Designing a minibinder against a bacterial DUF3224 domain-containing protein

The target, a bacterial DUF3224 domain-containing protein: MKTTFVKKHGLTFCLLLCIGGNVHAQTKSAIKSANTKERSVSKIAKGTFEVKVTPQPAEENVGDSAIGRMSLDKQFNGDLIANSKGQMLGFQGAIEGSGGYVAMERVTGTLNGKKGSFVLQHWGTMQGGKFEMNVSVVPDSGTGDLKGISGKMKIIIEGAEHFYEFEYSLRTGQ

The starting binder, 66 residues long: QLSSYTFAELMKMFEANGGNFDAFQKQLIKEVKEEFGEDSEEVKEVAENGELLRYMLIFYLQRQNQ

A model of the two together, with the target as the first chain:
């Protein structure tokens, strides 16, 4: 069977069909087949940021007061020109040097010339001198020209400067 | 890894730097570079986990003031 490639028209398609005993068409769209091998190309955005971490007071009858609450405000410079606003929760218990945090923050601005927003989610742990930190894009949180963004951010501290390296990709056709 | 420092030792260094995180981070990186070398895995770990350490120091101080 010959498959004809036609870019301008959706010609042939495959339907998965389950009807009362007969299942049948395995027809695939030629346009769909031509585009199924889309490849997301990762890019690395680099720069610096400033961060303000502001303690938030406990509210009566809201949550556990042993879990700390902070607001986050960041200004990103470099390949990401943006500000962010977020919230953080953290805990350290009775065992010295053991604890963790989570956070979410909305980043709004321009990434390598593309305007929009996305949400970063964080988690981190400290135990016995071992540290782990993850900062990644919340799925489908991208808006504007950043729809379909995914990625992970590394943070690197050198003296008084806070550097980021943001490895990201955009899904084609968003 | 920072396994050669306890959290108590890190807190003492932080306090000796006047509670200034950037000054503390400079001292910590300098000491780790001198012991393990500038391109060591230990230096990389301090740099890559500095923001997490900052958050943990802030939460610790918040708890001490309750």
């Amino acid at each position: 069977m010959k498959t004809t490639f036609v870019k301008k028209h959706g010609l042939t398609f495959c339907l998965l069909l389950c009807i009362g005993g007969n299942v049948h068409a395995q027809t695939k769209s030629a346009i769909k087949s031509a585009n199924t091998k889309e490849r997301s190309v990762s890019k690395i955005a680099k720069g610096t940021f400033e961060v303000k971490v502001t303690p938030q007071p406990a509210e009566e009858n809201v949550g556990d007061s042993a879990i700390g609450r902070m607001s986050l405000d960041k200004q990103f410079n470099g390949d990401l020109i943006a500000n962010s606003k977020g919230q953080m929760l953290g805990f350290q218990g009775a065992i010295e040097g053991s604890g963790g945090y989570v956070a979410m923050e909305r980043v709004t601005g321009t990434l390598n010339g593309k305007k929009g927003s996305f949400v970063l989610q964080h988690w981190g742990t400290m135990q016995g001198g071992k540290f782990e930190m993850n900062v990644s894009v919340v799925p489908d949180s991208g808006t504007g020209d950043l729809k379909g963004i995914s990625g992970k951010m590394k943070i690197i501290i050198e003296g008084a400067e806070h550097f980021y390296e943001f490895e990201y990709s955009l899904r084609t056709g968003q | 890894q920072l396994s050669s420092y306890t959290f108590a030792e890190l807190m003492k260094m932080f306090e000796a730097n006047g509670g200034n995180f950037d000054a503390f981070q400079k001292q910590l990186i300098k000491e780790v570079k001198e012991e393990f070398g500038e391109d060591s895995e230990e230096v990389k770990e301090v740099a890559e986990n500095g923001e997490l350490l900052r958050y943990m120091l802030i939460f610790y101080l918040q708890r001490q003031n309750q």

The site consists mostly of target β-strands. Binder helix 3 lies across them, setting L52, Y55, M56 and F59 against a largely nonpolar surface that includes target M70, M88, Y101, M126, F131 and M133. Binder helix 1 reaches the target loop at E96, and helix 2 meets target I157 and A160.

All structures and changes in binding described here are computed, not measured. Each step alters the running best, initially the starting binder.

1. S3T in the binder's opening loop, with L52Y in helix 3, is predicted to bind far worse. No reliable pose emerges. Binder S3 only grazes the target, whereas L52 nestles among target Y101, G124, F131 and M133. Tyrosine may be too bulky there, although the two substitutions are not separated. Neither is kept.

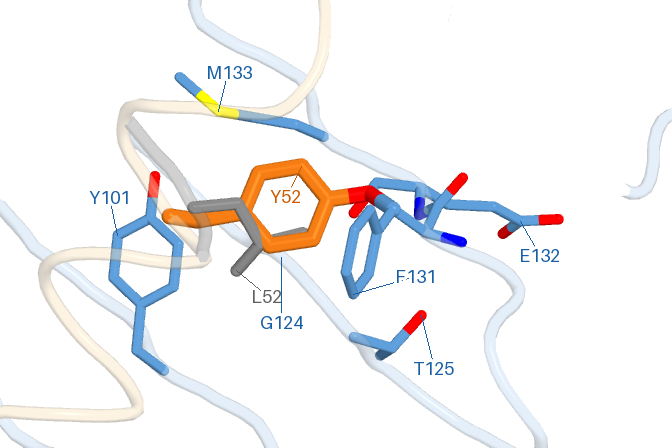
L52Y, with the old side chain gray, the new one orange, and target residues including Y101, F131 and M133 blue. Only one of the repeated predictions is pictured each time, with dashes for its possible hydrogen bonds; the text follows the consensus of the predictions, so the two can differ.

2. A47M in helix 3 is computed to be favorable. The residue retains its backbone hydrogen bond to target I157 and now also packs against target I156 and I157. The pose shifts, bringing binder I29 to target I157 and binder R54 to target H162, while binder L2 leaves target F131. Extra nonpolar contact along this strand plausibly explains the gain, and A47M enters the running best.

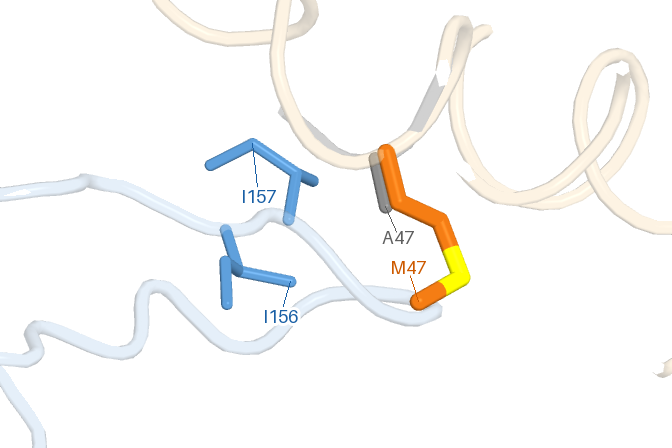
A47M beside target I156 and I157, with the old binder superimposed on the new pose.

3. With Y60P in helix 3, predicted binding is weaker. The tyrosine only brushes target Q92 and E96, so little direct contact is at stake. Proline, however, lacks the amide hydrogen used in helical hydrogen bonds and probably distorts the helix. The binder shifts, and its E51 loses a hydrogen bond to target H162. The substitution is dropped.

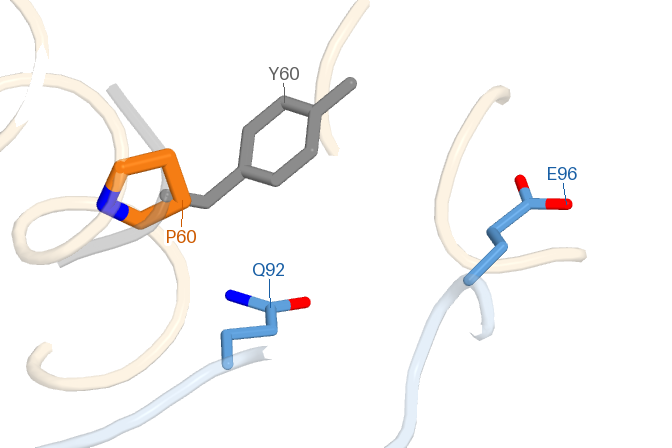
Y60P near target Q92 and E96.

4. E31K in helix 2 and F59M in helix 3 make computed binding go down. Binder position 31 has no lasting target contact in either form. The F59 ring covers target G68, M70, M88, L89 and G90, of which methionine keeps only M70 and G90. A flat ring seems better suited to the surface left open by the glycines, though E31K may contribute too. The running best stands.

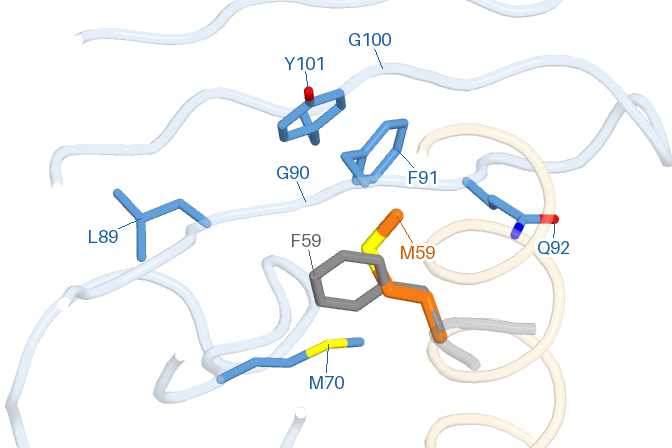
F59M with target M70, L89, G90 and their neighbors.

5. F7E in helix 1, together with Q62V in helix 3, is computed to be strongly unfavorable. The variant cannot be placed on the target with confidence. Beforehand, binder F7 rests on target E96, G97 and M126, and binder Q62 on target M70. Glutamate could repel target E96, and valine is short and a poor helix former, so either could be responsible. Both are discarded.

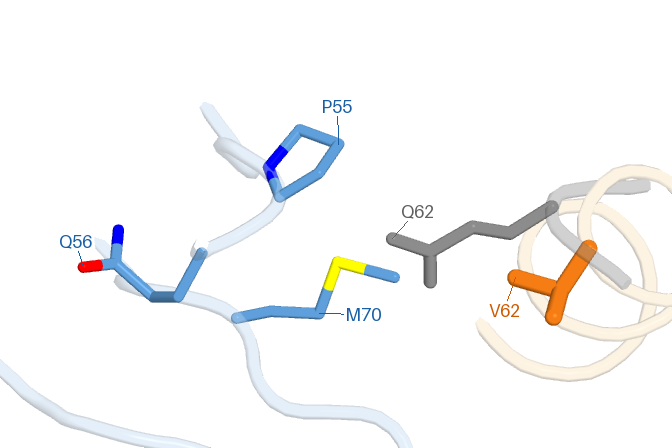
Q62V near target P55, Q56 and M70, with the variant superimposed on the earlier pose.

6. With Y55I and Y60E, both in helix 3, the modelled interface improves. Binder I55 keeps target M88 and Y101 but gives up target V53 and L72, while binder E60 only skims target Q92. In the shifted pose, binder A8 and Q25 gain hydrogen bonds to target E96 and I157, respectively. The benefit may come from this reseating, but neither substitution can be credited alone. Both carry forward.

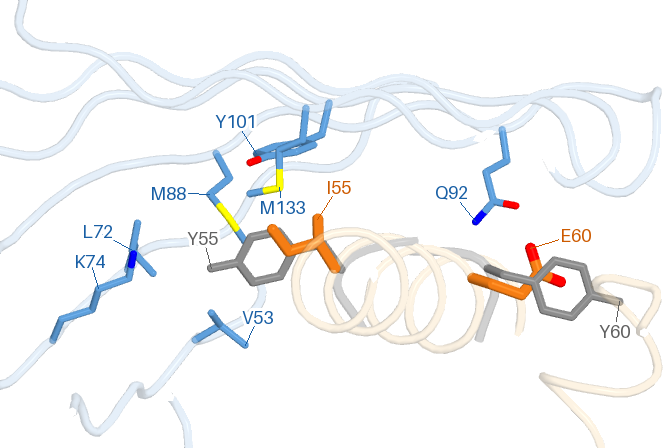
Y55I and Y60E with target residues including V53, L72, M88, Q92 and Y101.

7. G50W and E51Y in helix 3 are predicted to bind much worse. Binder W50 leans on target I157, and binder Y51 adds packing against target F49 and a hydrogen bond to target K74. Yet the binder moves, and its D22 loses target A160 and H162. The large rings may gain local contact at the cost of displacing helix 2. Neither is retained.

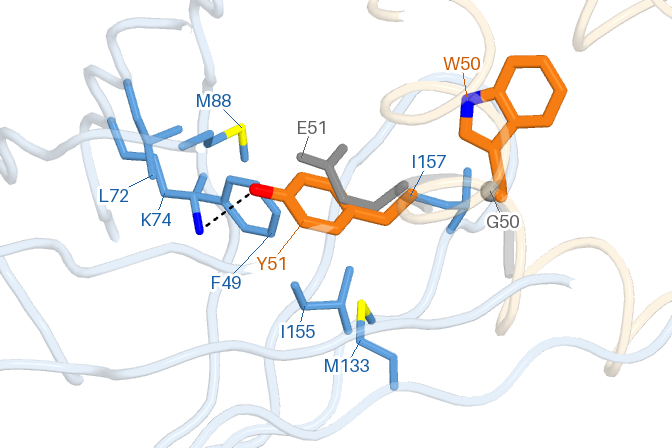
G50W and E51Y near target F49, K74, M133 and I157, with the old binder superimposed on the new pose.

8. After F7W in helix 1 and M56K in helix 3, computed binding goes down sharply. There is no dependable pose to inspect. Binder M56 normally lies against target Q92, G99, G100 and M126, where lysine would probably bury a charge. Tryptophan might also crowd the place binder F7 occupies beside target G97 and M126. The running best is unchanged.

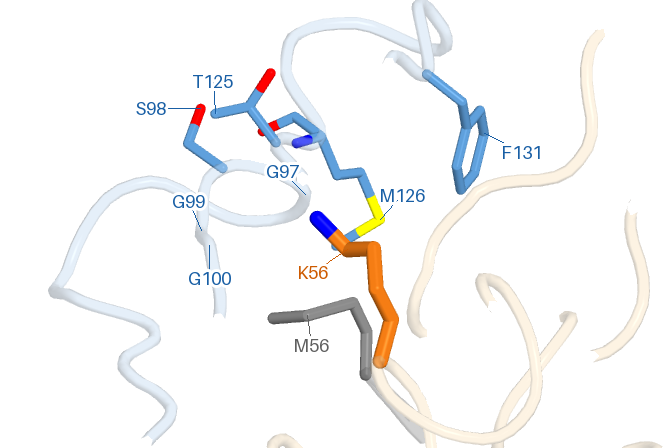
M56K near target G99, G100 and M126, with the variant superimposed on the earlier pose.

9. With S3A in the opening loop and Q25N in helix 2, predicted binding is stronger. The shorter amide moves its hydrogen bond from the backbone of target I157 to that of G159, suggesting a good fit to this target loop. Binder position 3 makes no persistent contact before or after, but nearby Q1 gains a backbone hydrogen bond to target G128. Either substitution could matter, and both join the running best.

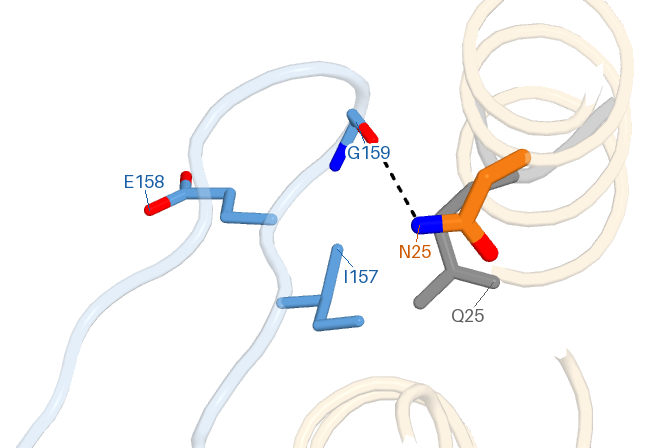
Q25N beside target I157, E158 and G159.

10. I58F in helix 3 is computed to be roughly neutral. Both side chains touch target V53 and M70, so the ring finds no new partner, and this patch appears to accept either nonpolar shape. The running best keeps I58.

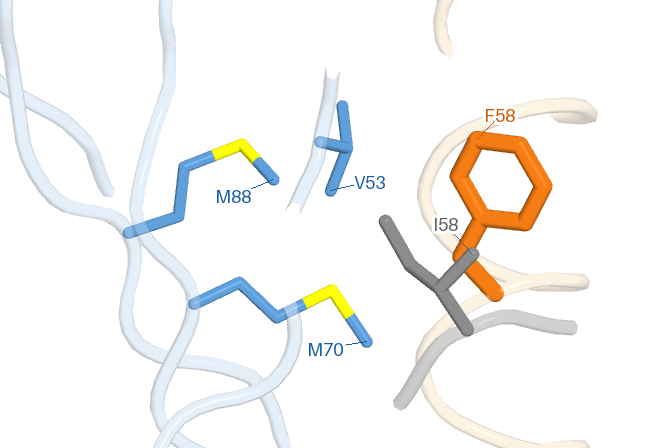
I58F with target V53, M70 and M88.

11. E60T in helix 3 leaves predicted binding about the same. Threonine, like glutamate, makes only glancing contact with target Q92, which suggests that a negative charge is not needed at this peripheral position. Binder E60 stays.

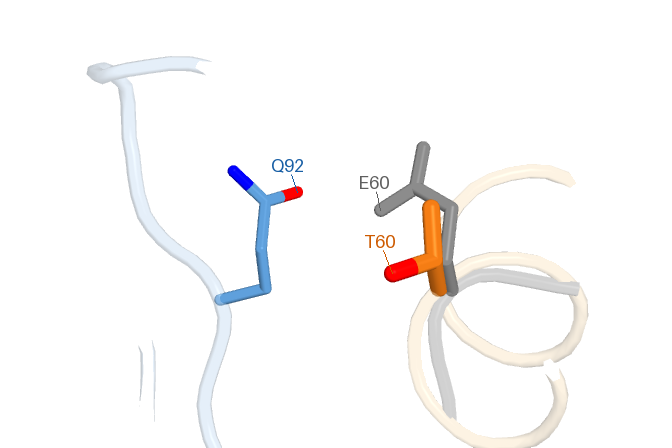
E60T beside target Q92.

12. With M56T in helix 3, the modelled interface deteriorates greatly. Threonine still reaches target M126 but loses target Q92, G99 and G100. The pose shifts, and binder L2 parts from target F131. A short, branched side chain apparently cannot fill the space that flexible methionine spans, so M56 remains.

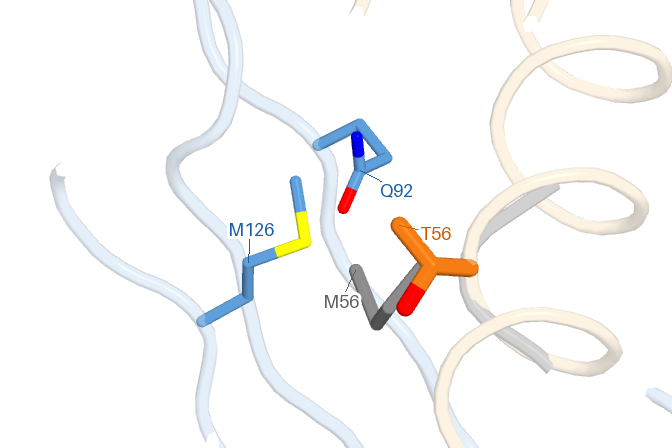
M56T near target Q92 and M126, with the old binder superimposed on the new pose.

13. Q1S, at the binder's N-terminus, is predicted to bind about equally well. The backbone hydrogen bond to target G128 disappears, as does the contact of binder Q62 with target P55, so neither seems to contribute much. The substitution is not adopted.

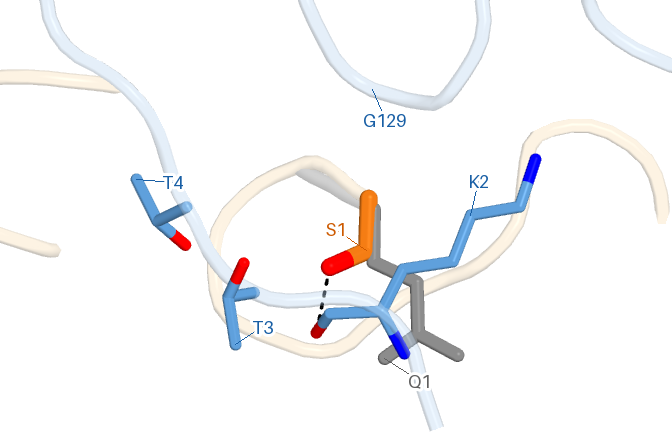
Q1S near target K2, T3, T4 and G129.

14. I55W in helix 3 is computed to be unfavorable. Tryptophan adds target V53, M70 and L72 to the existing contacts with target M88 and Y101. However, the pose changes, pulling binder L52 off target M133 and binder R54 off target V51. The indole may be large enough to disturb its neighbors' packing. The running best keeps I55.

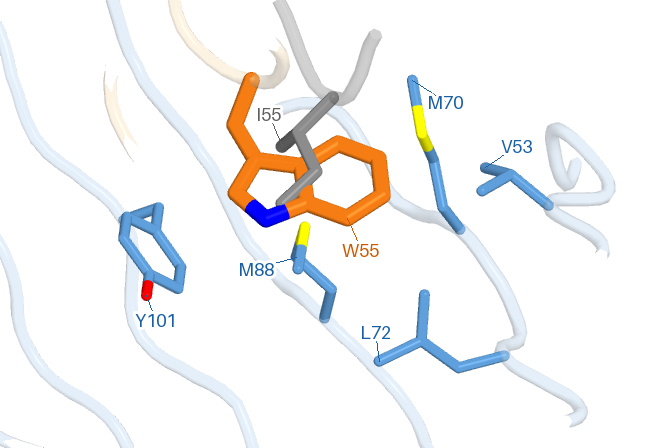
I55W among target V53, M70, L72, M88 and Y101.

15. With F21Y in helix 2 and L52W in helix 3, predicted binding is much weaker. Binder residue 21 stays on target I157. Binder W52 spreads onto target G99, G100, T125 and M126, while binder M56 loses target G100. Intrusion into the methionine's space would fit the size limit suggested by step 1, although neither step isolates position 52. Both substitutions are dropped.

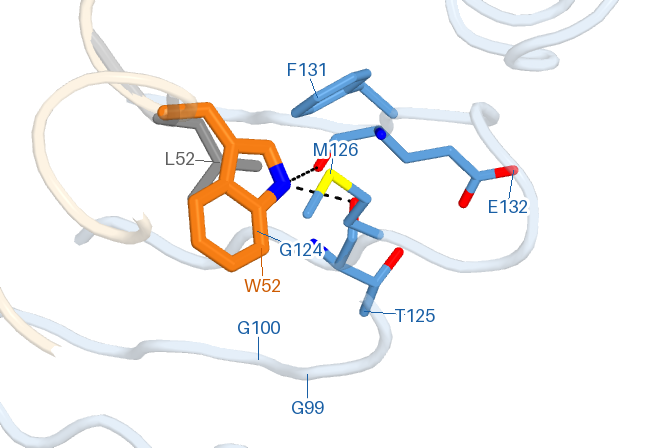
L52W near target G99, G100, T125 and M126, with the old binder superimposed on the new pose.

16. E51L and L53I in helix 3 are computed to be highly unfavorable. Binder residue 51 still meets target M133 and I155, and binder residue 53 still meets target F131. Next to them, binder L52 and R54 lose target M133 and V51, respectively, but the contacts do not readily explain so large an effect. Neither substitution carries forward.

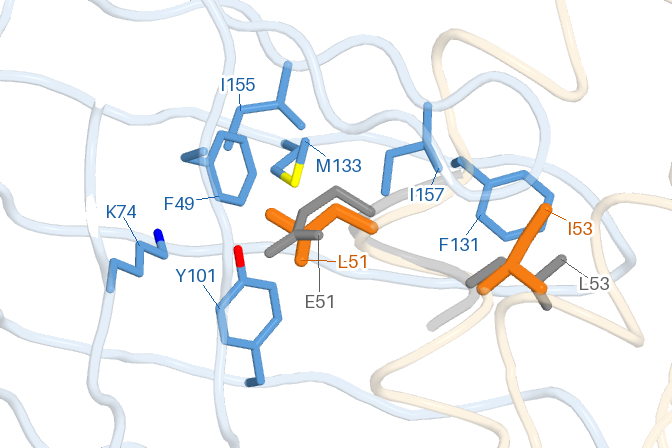
E51L and L53I with target residues including K74, F131, M133 and I155.

17. D22V in helix 2 makes computed binding go down steeply. Valine preserves the packing on target A160 but cannot replace the aspartate's hydrogen bond to target H162, and the binder shifts. That bond, also lost in step 7, probably helps hold helix 2 in place. Binder D22 stays.

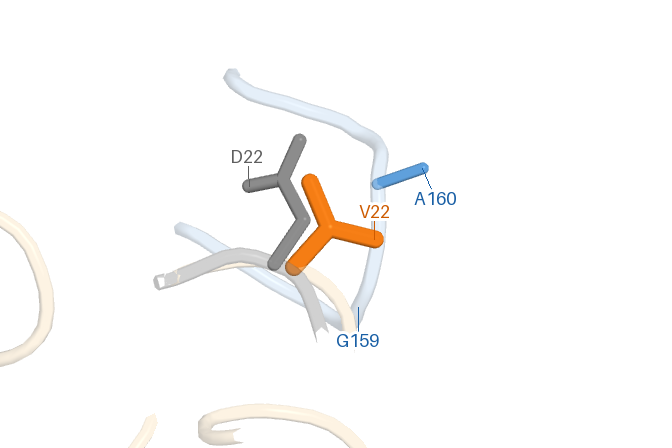
D22V near target G159 and A160, with the old binder superimposed on the new pose.

18. K26I in helix 2, with I55Y in helix 3, leaves computed binding essentially level. Binder residue 26 remains against target G159, and the restored tyrosine regains target V53 and L72, while binder F21 loses target I157. Tyrosine thus looks acceptable here, unless the two substitutions offset each other, which cautions against crediting step 6 to isoleucine alone. The running best is unchanged.

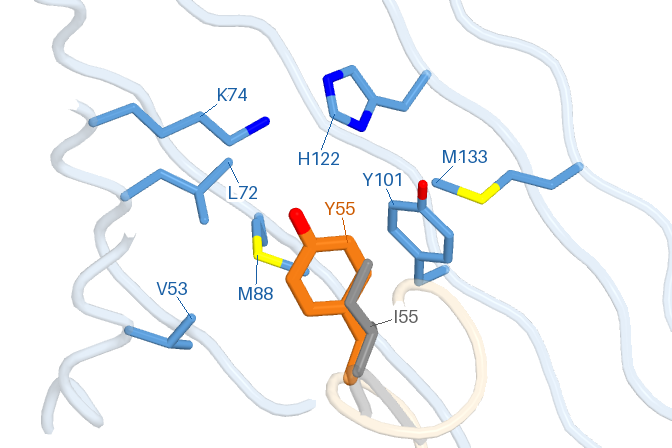
I55Y with target residues including V53, L72, M88 and Y101.

The overall best design comes from step 9. It carries S3A, Q25N, A47M, Y55I and Y60E, has a confidently modelled interface, and is predicted to bind far better than the start.

Its sequence: QLASYTFAELMKMFEANGGNFDAFNKQLIKEVKEEFGEDSEEVKEVMENGELLRIMLIFELQRQNQ

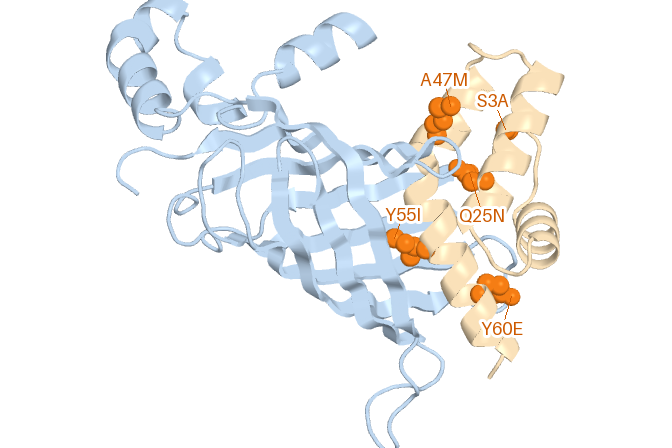
The final complex, with the target pale blue, the binder pale orange and the side chains that differ from the start as orange spheres.

For this target, the predictions favor a helix whose nonpolar face matches the strands in size and shape. That means a medium-sized leucine at binder position 52 against target Y101, F131 and M133, a long, uncharged methionine at binder position 56 over target G99 and G100, and a flat phenylalanine at binder position 59 across target M70, M88 and G90. Methionine at binder position 47 adds packing beside the backbone hydrogen bond to target I157. There seems to be more freedom at binder positions 55 (isoleucine or tyrosine), 58 (isoleucine or phenylalanine) and 60 (glutamate or threonine).

At the rim, the predictions favor short hydrogen-bonding side chains: binder D22 for target H162 and, less certainly, binder N25 for the backbone of target G159. They also favor keeping binder F7, E51, L53 and Q62, though the evidence there, as at positions 52 and 59, comes only from paired substitutions. The binder changes they argue against are large rings at 50 to 52, tryptophan at 55, a short or charged residue at 56, proline at 60, and loss of the polar group at 22. Added contact appears worthwhile only when the binder's other anchors stay in place.